Mutating a helical minibinder against TusB

The target is TusB from Pectobacterium carotovorum subsp. carotovorum, a small protein of the bacterial sulfur relay for tRNA modification. Its site combines one face of a helix with neighbouring strands and loops.

Target sequence: MLHTLSCSPYHADLDTLLRGLDKGDALVLLQDGVIAALAGGNIIHRLLDSAVPLYALRPDVVARGMTEQISNSAVLIGYNEFVQLTVEHPQQLAW

Starting binder, 74 residues: SAERNFEVYKSVFLGFLGSKGLSEKERQEVMKYALALDEEGATEYLKSKGVPESDFEPMLKLHMKVARNYLASQ

Folding the sequences together gives this model.
């Protein structure tokens, strides 16, 4: 399953999202969801504890001026890598 | 829901189109083709705006797939 988070993690049901992550899933942070990957934030450790691969869409990070503050444990990806993830995970769930 | 999934992926596609230099009006024109399930029309429009097919084809195919799934859920 490819999970996407496109709103602020402070406005989302993060507990339900984390419970929905299974082995073989991946999580992509989009739009305001990229805030969850801030290295100094209090959310990033919860995402990394889930042990699923964590990605953030680079254009969304750059647009918010956050490139230098994103955790090095989150993989920054472009649009082509995003498309490839959707091929690798034929089912998607938006949060 | 298929609607929420479509809205999120539509936003990614609009962002992609912006990254290729399309204006808001031009992005809305592409969306008209996509909502009509006219992938060929969207392809010809994007080529006419100078976007190489190899640059947009993966994202357009993804958007068309999500649009078809959404419309099938109606």
């Amino acid at each position: 399953m490819l999970h996407t988070l496109s709103c602020s993690p402070y406005h989302a049901d993060l507990d339900t999202l984390l419970r929905g992550l299974d082995k073989g899933d991946a999580l992509v942070l989009l739009q305001d969801g990229v805030i969850a990957a801030l290295a100094g934030g209090n959310i990033i450790h919860r995402l990394l504890d889930s042990a699923v691969p964590l990605y953030a869409l680079r254009p969304d990070v750059v647009a918010r001026g956050m490139t230098e503050q994103i955790s090095n444990s989150a993989v920054l990806i472009g649009y082509n890598e995003f498309v490839q993830l959707t091929v690798e995970h034929p089912q998607q769930l938006a949060w | 829901s298929a609607e929420r999934n479509f809205e999120v992926y539509k936003s990614v596609f609009l962002g992609f189109l912006g990254s290729k230099g399309l204006s808001e009006k031009e992005r809305q024109e592409v969306m008209k083709y996509a909502l009509a399930l006219d992938e060929e029309g969207a392809t010809e429009y994007l080529k006419s705006k100078g976007v190489p097919e190899s640059d947009f084809e993966p994202m357009l195919k993804l958007h068309m797939k999500v649009a078809r799934n959404y419309l099938a859920s109606q």

The target helix presents Tyr79, Phe82, Val83 and Thr86, the strands contribute Leu30, Gln92 and Ala94, and the loops add Ser6, Gln31 and Trp95. The binder meets this surface with helices 1 and 4. All structures and outcomes here are computed, and none has been confirmed by experiment. Every mutation is in the binder, and each mutant is built from and compared with the best design so far, called the reference.

Mutant 1. V8E+S19K+P58M+M59Y alters both contact helices. In helix 1, Val8 rests against target Ser6 and Ala94, and Ser19 grazes target Tyr79. In helix 4, Pro58 and Met59 meet target Val83, with Met59 also reaching Tyr79. This variant is predicted to bind far less avidly than the reference. It has no reliable placement, so contacts cannot explain the loss, though burying a charge at position 8 could contribute.

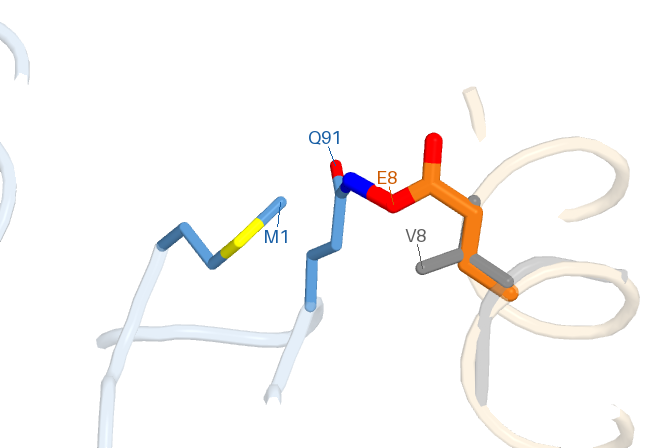
V8E near target Met1 and Gln91, with the old binder overlaid on the new pose, the old side chain gray, the new one orange and target residues blue. Each close-up shows one of several predicted models, with close polar atoms joined by dashes; the discussion ignores those that don't recur across predictions.

Mutant 2. In A2P+R4E+G15S+K65R, Ala2 starts without a steady partner, Arg4 brushes target Ser6, Ala94 and Trp95, the Gly15 backbone hydrogen-bonds to target Tyr79, and Lys65 in helix 4 grazes target Pro90. Predicted binding deteriorates sharply. Arg65 gains a hydrogen bond to target Thr86, but binder positions 15 and 16 both lose their backbone bonds to Tyr79, and Val8 and Val12 lose some packing. Helix 1 seems to sit less snugly.

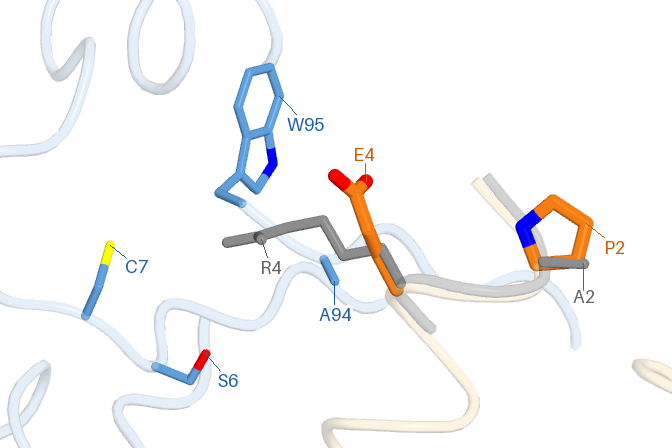
R4E and A2P with target Ser6, Cys7, Ala94 and Trp95.

Mutant 3. V8L+R27Q+V51L+P58F enlarges Val8, which lies against target Ser6 and Ala94, and Pro58, against target Val83. Binder Arg27 in helix 2 and Val51 in a loop make no lasting contact. The combination is expected to impair binding severely. No dependable pose emerges, and crowding at the interface cannot be separated from an effect on the binder's fold.

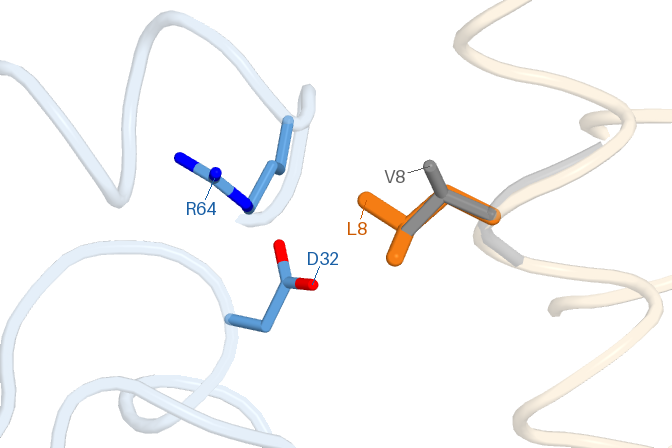
V8L near target Asp32 and Arg64, with the old binder overlaid on the new pose.

Mutant 4. R4L+N5M+S11Q+K65F replaces Ser11, hydrogen-bonded to target Gln31, and three lightly engaged residues: Arg4 near target Ser6, Ala94 and Trp95, Asn5 near target Gln92 and Ala94, and Lys65 near target Pro90. The variant is predicted to bind less avidly. Leu4 and Met5 settle against Ala94 and Gln92 respectively, but Gln11 loses the hydrogen bond and Phe65 finds no partner. Although the Val8 backbone now bonds to Gln31, binder Val8, Tyr9 and Leu62 each lose packing, which may outweigh the gains.

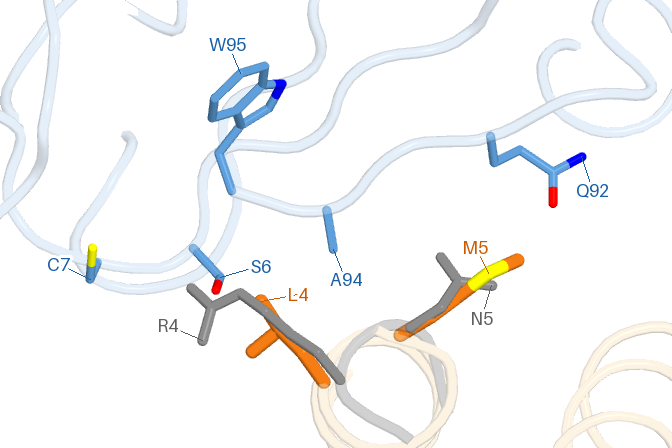
R4L and N5M with target Ser6, Gln92, Ala94 and Trp95.

Mutant 5. E7A+V8L+M59F+L71Q changes Val8, against target Ser6 and Ala94, and Met59, against target Tyr79 and Val83, along with the binder's noncontacting Glu7 and Leu71. Modelled binding deteriorates greatly. The binder cannot be placed with confidence, so excess bulk at position 8 or 59 is only a possible cause.

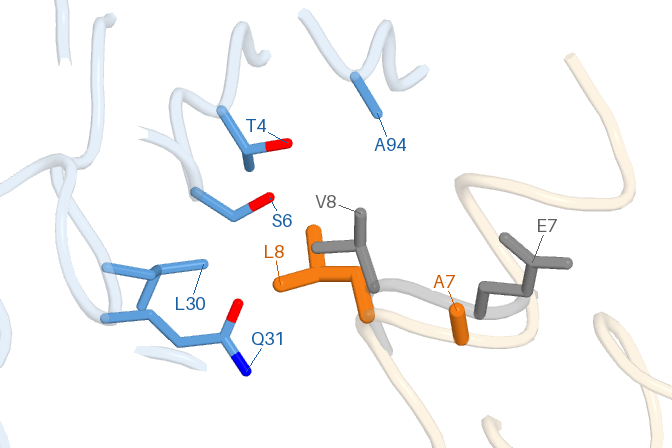
V8L and E7A with target Thr4, Ser6, Leu30, Gln31 and Ala94.

Mutant 6. R4D reverses the charge of a helix 1 residue that lightly touches target Ser6, Ala94 and Trp95. It is predicted to impair binding. Asp4 only grazes Ala94, binder Val8 loses its packing, and the Phe16 backbone loses its bond to target Tyr79. Since Trp95 ends the target chain, an acid here may be repelled by the terminal carboxylate.

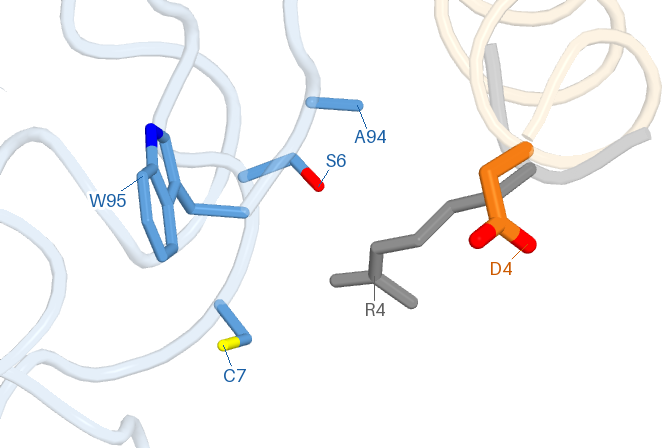
R4D with target Ser6, Cys7, Ala94 and Trp95.

Mutant 7. Y9F removes the hydroxyl from a helix 1 ring lying against target Phe82, Thr86 and Gln92. The variant is expected to bind less avidly than the reference. Phe9 keeps those partners, and binder Arg4 and Lys65 gain contacts with target Trp95 and Pro90, but the Phe16 backbone bond to target Tyr79 disappears. A polar group may suit the surroundings of Gln92, although the local contacts do not explain the loss.

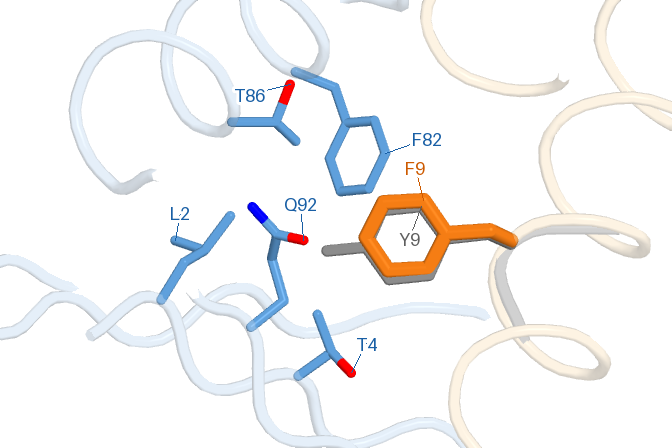
Y9F with target Leu2, Thr4, Phe82, Thr86 and Gln92.

Mutant 8. G15W puts the largest side chain where the helix 1 backbone hydrogen-bonds to target Tyr79. Computed binding deteriorates drastically, and no convincing pose remains. The likely reason is steric: glycine lets the main chain approach the tyrosine closely, leaving little room for an indole.

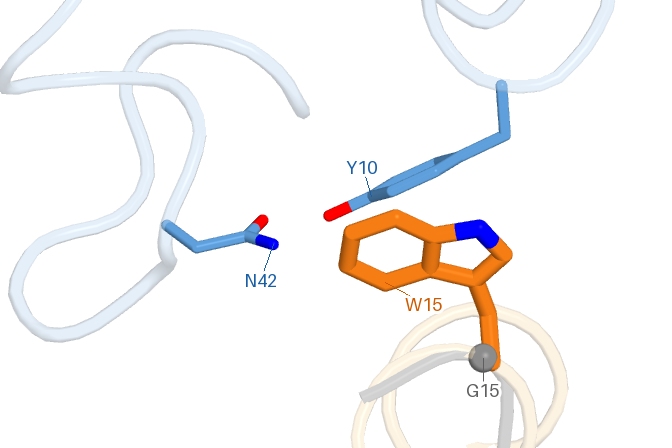
G15W near target Tyr10 and Asn42, with the old binder overlaid on the new pose.

Mutant 9. R4Q+N5I+V8L+K25E changes Arg4 and Asn5, which skim the region around target Ala94, Val8, which contacts target Ser6 and Ala94, and the noncontacting Lys25 in helix 2. The set is predicted to impair binding severely. Gln4 loses contact and Ile5 stays marginal, while Leu8 shifts to target Thr4 and Leu30. Binder Val12 loses Leu30, and both backbone bonds to target Tyr79 vanish. The longer leucine may be displacing helix 1, though it is never tested alone.

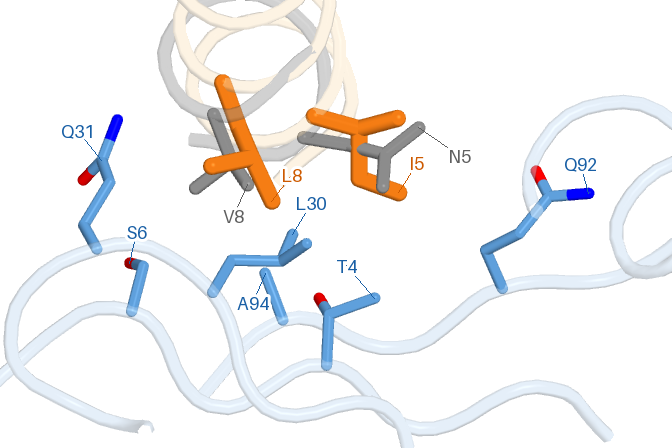
V8L and N5I with target Thr4, Ser6, Leu30, Gln31, Gln92 and Ala94.

Mutant 10. L60K introduces a charge at a helix 4 position with no steady target contact. This variant is expected to bind about as well as the reference, which is retained. Lys60 also stays clear of the target, presumably explaining the tolerance. Elsewhere, binder Asn5 gains packing against target Gln92 while Pro58 loses it against target Val83.

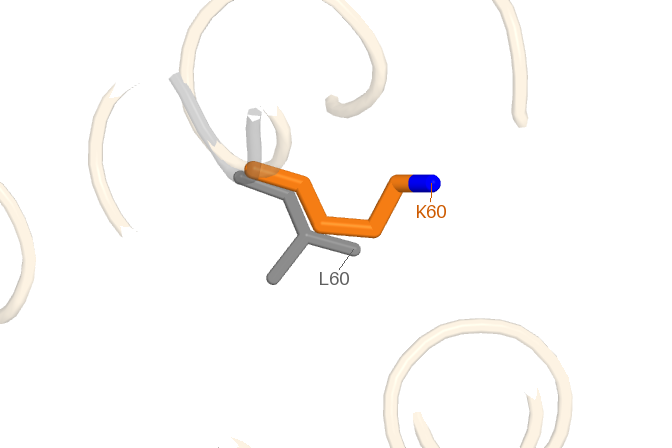
L60K, with no target residue close enough to draw.

Mutant 11. N5I replaces a helix 1 amide that only brushes target Gln92 and Ala94. Predicted binding improves, and this mutant becomes the reference. Ile5 now packs against Gln92, although binder Val8 gives up Ala94. The branched hydrocarbon plausibly covers the methylenes of the glutamine, a reminder that polar residues offer nonpolar surface too.

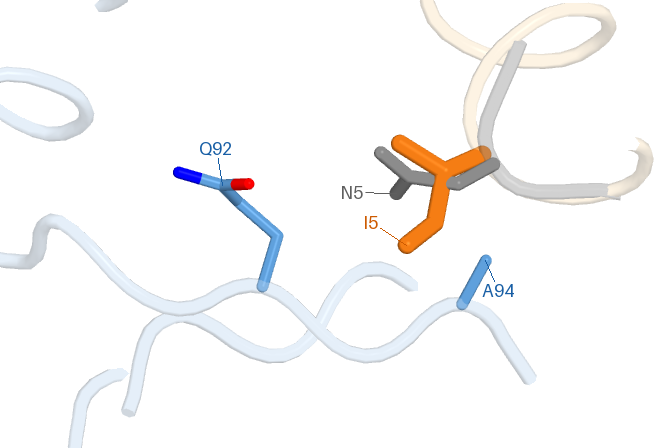
N5I with target Gln92 and Ala94.

Mutant 12. I5L+Y9L+P58M+M59F exchanges four packing residues: Ile5 on target Gln92, Tyr9 on target Phe82, Thr86 and Gln92, Pro58 on target Val83, and Met59 on target Tyr79 and Val83. It is expected to impair binding. Leu5 keeps Gln92, and Met58 and Phe59 add target Val87 and Phe82 respectively. However, Leu9 retains only Phe82, binder Leu62 loses that ring, and the Phe16 backbone bond to Tyr79 breaks. The new hydrophobic contacts seem not to repay those lost.

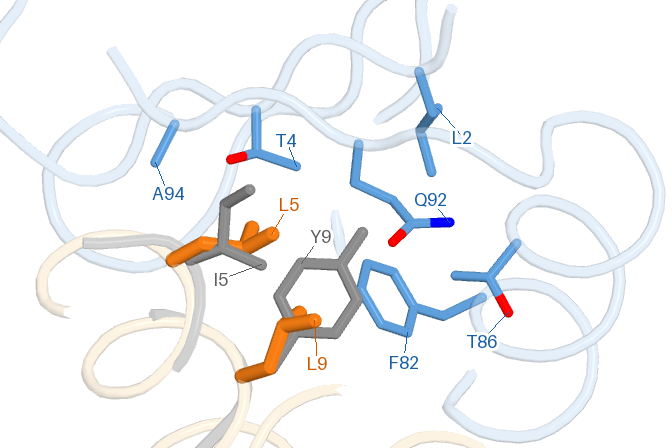
Y9L and I5L with target Phe82, Thr86, Gln92 and Ala94.

Mutant 13. P58G removes the helix 4 proline ring that rests on target Val83. The variant is predicted to bind about as well as the reference and is not adopted. Gly58 scarcely reaches Val83 and binder Leu62 loses its packing there, while Lys65 gains a hydrogen bond to the backbone of target Pro90. The proline contact appears dispensable.

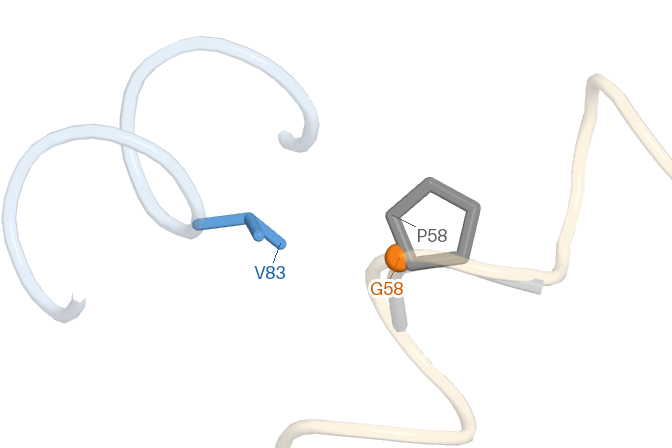
P58G with target Val83.

Mutant 14. G15S adds a small polar side chain where the binder backbone bonds to target Tyr79. Modelled binding deteriorates sharply, and the placement becomes uncertain. With serine and tryptophan each so costly alone, the simplest inference is that this position has no room even for a beta carbon.

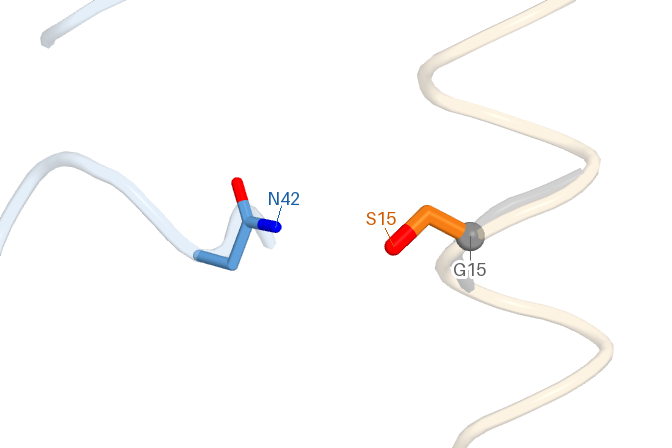
G15S near target Asn42, with the old binder overlaid on the new pose.

Mutant 15. R4I+F16N+S19W+M59L replaces Arg4, which in the current reference hydrogen-bonds to target Ser6 and the Trp95 backbone, and three binder residues around target Tyr79. Phe16 packs against that tyrosine and bonds to it through the backbone, Ser19 grazes it, and Met59 contacts both it and target Val83. The combination is predicted to impair binding greatly. There is no trustworthy pose to inspect, but disrupting the enclosure of Tyr79 is a plausible cause.

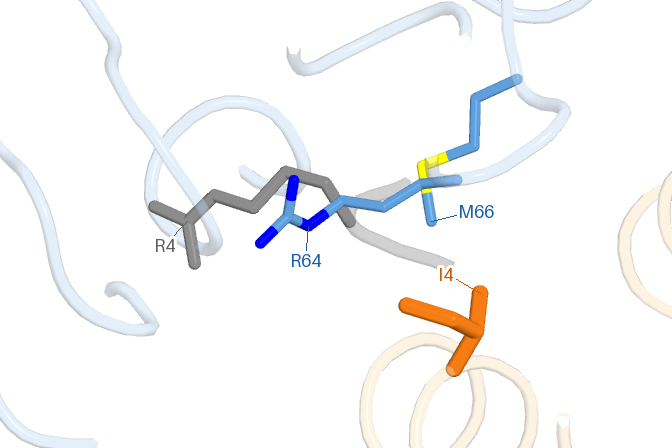
R4I near target Arg64 and Met66, with the old binder overlaid on the new pose.

Mutant 16. R27Q+E57D+P58G+N69D changes three noncontacting residues in helices 2 and 4, together with Pro58 on target Val83. This variant is expected to bind about as well as the reference, which stays in place. Again Gly58 only grazes Val83 and binder Leu62 loses its packing there. The more negative charge seems tolerated away from the interface.

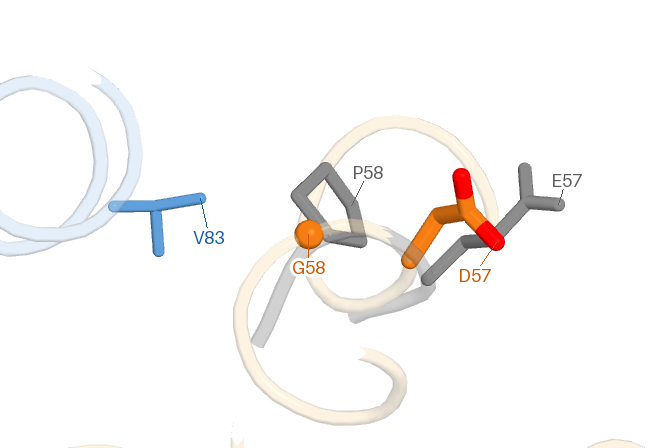
P58G and E57D with target Val83.

Mutant 17. Y9S+V12I+G15V+P58W alters the middle of the interface. Tyr9 contacts target Phe82, Thr86 and Gln92, Val12 nestles among target Leu30, Tyr79 and Phe82, Gly15 bonds to target Tyr79, and Pro58 meets target Val83. Computed binding deteriorates severely, with no well-defined pose. Losing Gly15 could suffice, given the single mutants, so little can be concluded about the other three changes.

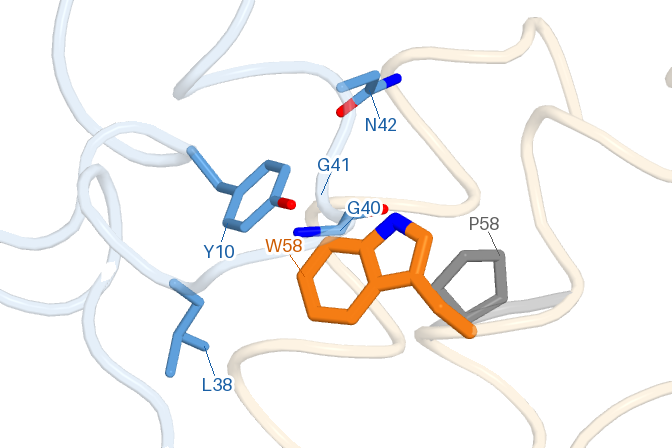
P58W near target Tyr10, Leu38 and Asn42, with the old binder overlaid on the new pose.

Mutant 18. I5N+Y9N+K65R+A67S returns position 5 to asparagine and makes three further changes. Beforehand, Ile5 and Tyr9 both contact target Gln92, Tyr9 also covers target Phe82 and Thr86, Lys65 brushes target Pro90, and Ala67 has no steady partner. The set is predicted to improve binding slightly, and this mutant becomes the reference. Asn5 packs against Gln92 and hydrogen-bonds to the target backbone at Gln92 and Ala94. Asn9 bonds to Gln92, and Arg65 to the side chain and backbone of Thr86. Binder Arg4 gains packing on Ala94, while Val8 loses target Ser6. A polar network appears to compensate for the lost ring, though no single mutation can take the credit.

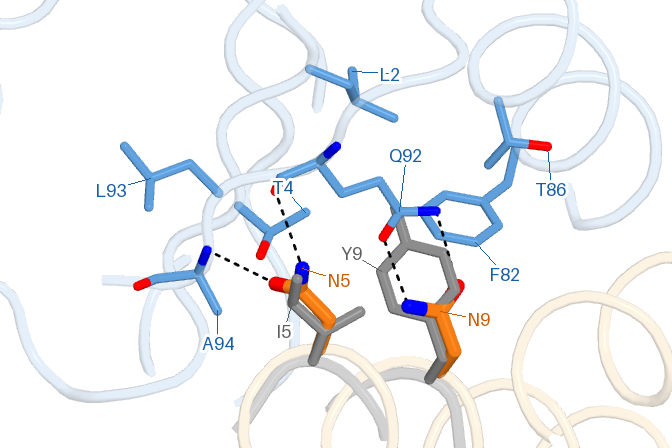
Y9N and I5N with target Phe82, Thr86, Gln92, Leu93 and Ala94.

Mutant 19. E7P+K10R+K25A+Y45F changes Glu7 and Lys10 in helix 1, Lys25 in helix 2 and Tyr45 in helix 3, none in steady contact with the target. The variant is expected to bind slightly more avidly and becomes the reference. The new residues make no steady contact either. Binder Val8 regains target Ser6, while Arg65 loses its bond to the side chain of target Thr86. The contacts do not clearly explain the gain, which may reflect a small adjustment of the fold.

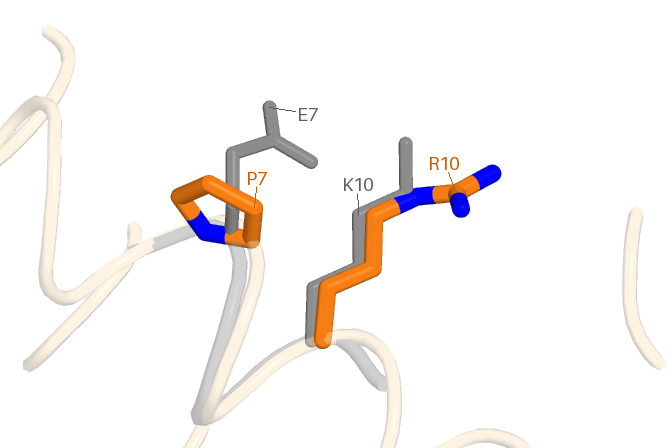
E7P and K10R, with no target residue close enough to draw.

The best design overall is mutant 19, predicted to bind far better than the starting binder and with a confidently modelled interface. It carries E7P+Y9N+K10R+K25A+Y45F+K65R+A67S, with position 5 back at its original asparagine.

Final binder: SAERNFPVNRSVFLGFLGSKGLSEAERQEVMKYALALDEEGATEFLKSKGVPESDFEPMLKLHMRVSRNYLASQ

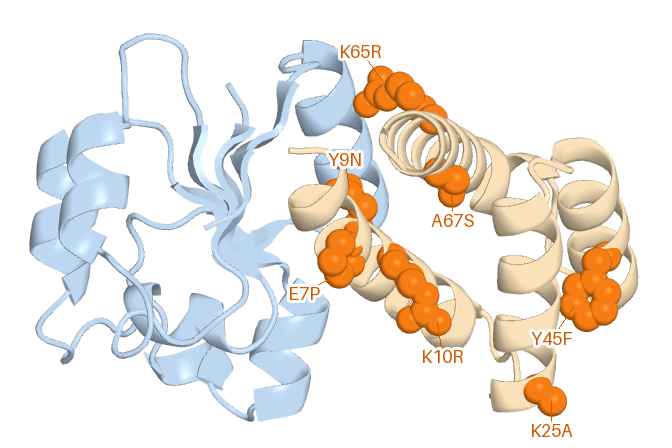
The final complex, with the target pale blue, the binder pale orange and side chains that differ from the start shown as orange spheres.

The predictions favor a binder whose helix 1 lies close against target Tyr79. The clearest requirement is glycine at binder position 15, whose backbone bonds to that tyrosine along with the backbone of Phe16. Around it sits a hydrophobic patch: Phe16 on target Tyr79, Val12 among target Leu30, Tyr79 and Phe82, Met59 on target Tyr79 and Val83, and Leu62 on target Phe82, Val83 and Thr86. Support for those four comes mainly from their contacts, since none is mutated alone.

Along the target's strands and loops, the predictions favor compact residues and well-placed hydrogen bonds: Val8 beside target Ser6, Ser11 bonded to target Gln31, and Asn5 and Asn9 engaging target Gln92. The longer Arg4 reaches target Ala94. Position 5 depends on context, since isoleucine is preferred alongside Tyr9, whereas asparagine serves in the design carrying Asn9 and Arg65. Binder positions 58 and 60 tolerate glycine and lysine respectively.

The predictions disfavor adding a side chain at binder position 15, an acid at position 4, or phenylalanine in place of Tyr9. Larger residues at positions 8 and 58 also warrant caution, although that evidence comes only from combined mutations. Added bulk is not expected to help if it costs the close approach of helix 1 to target Tyr79.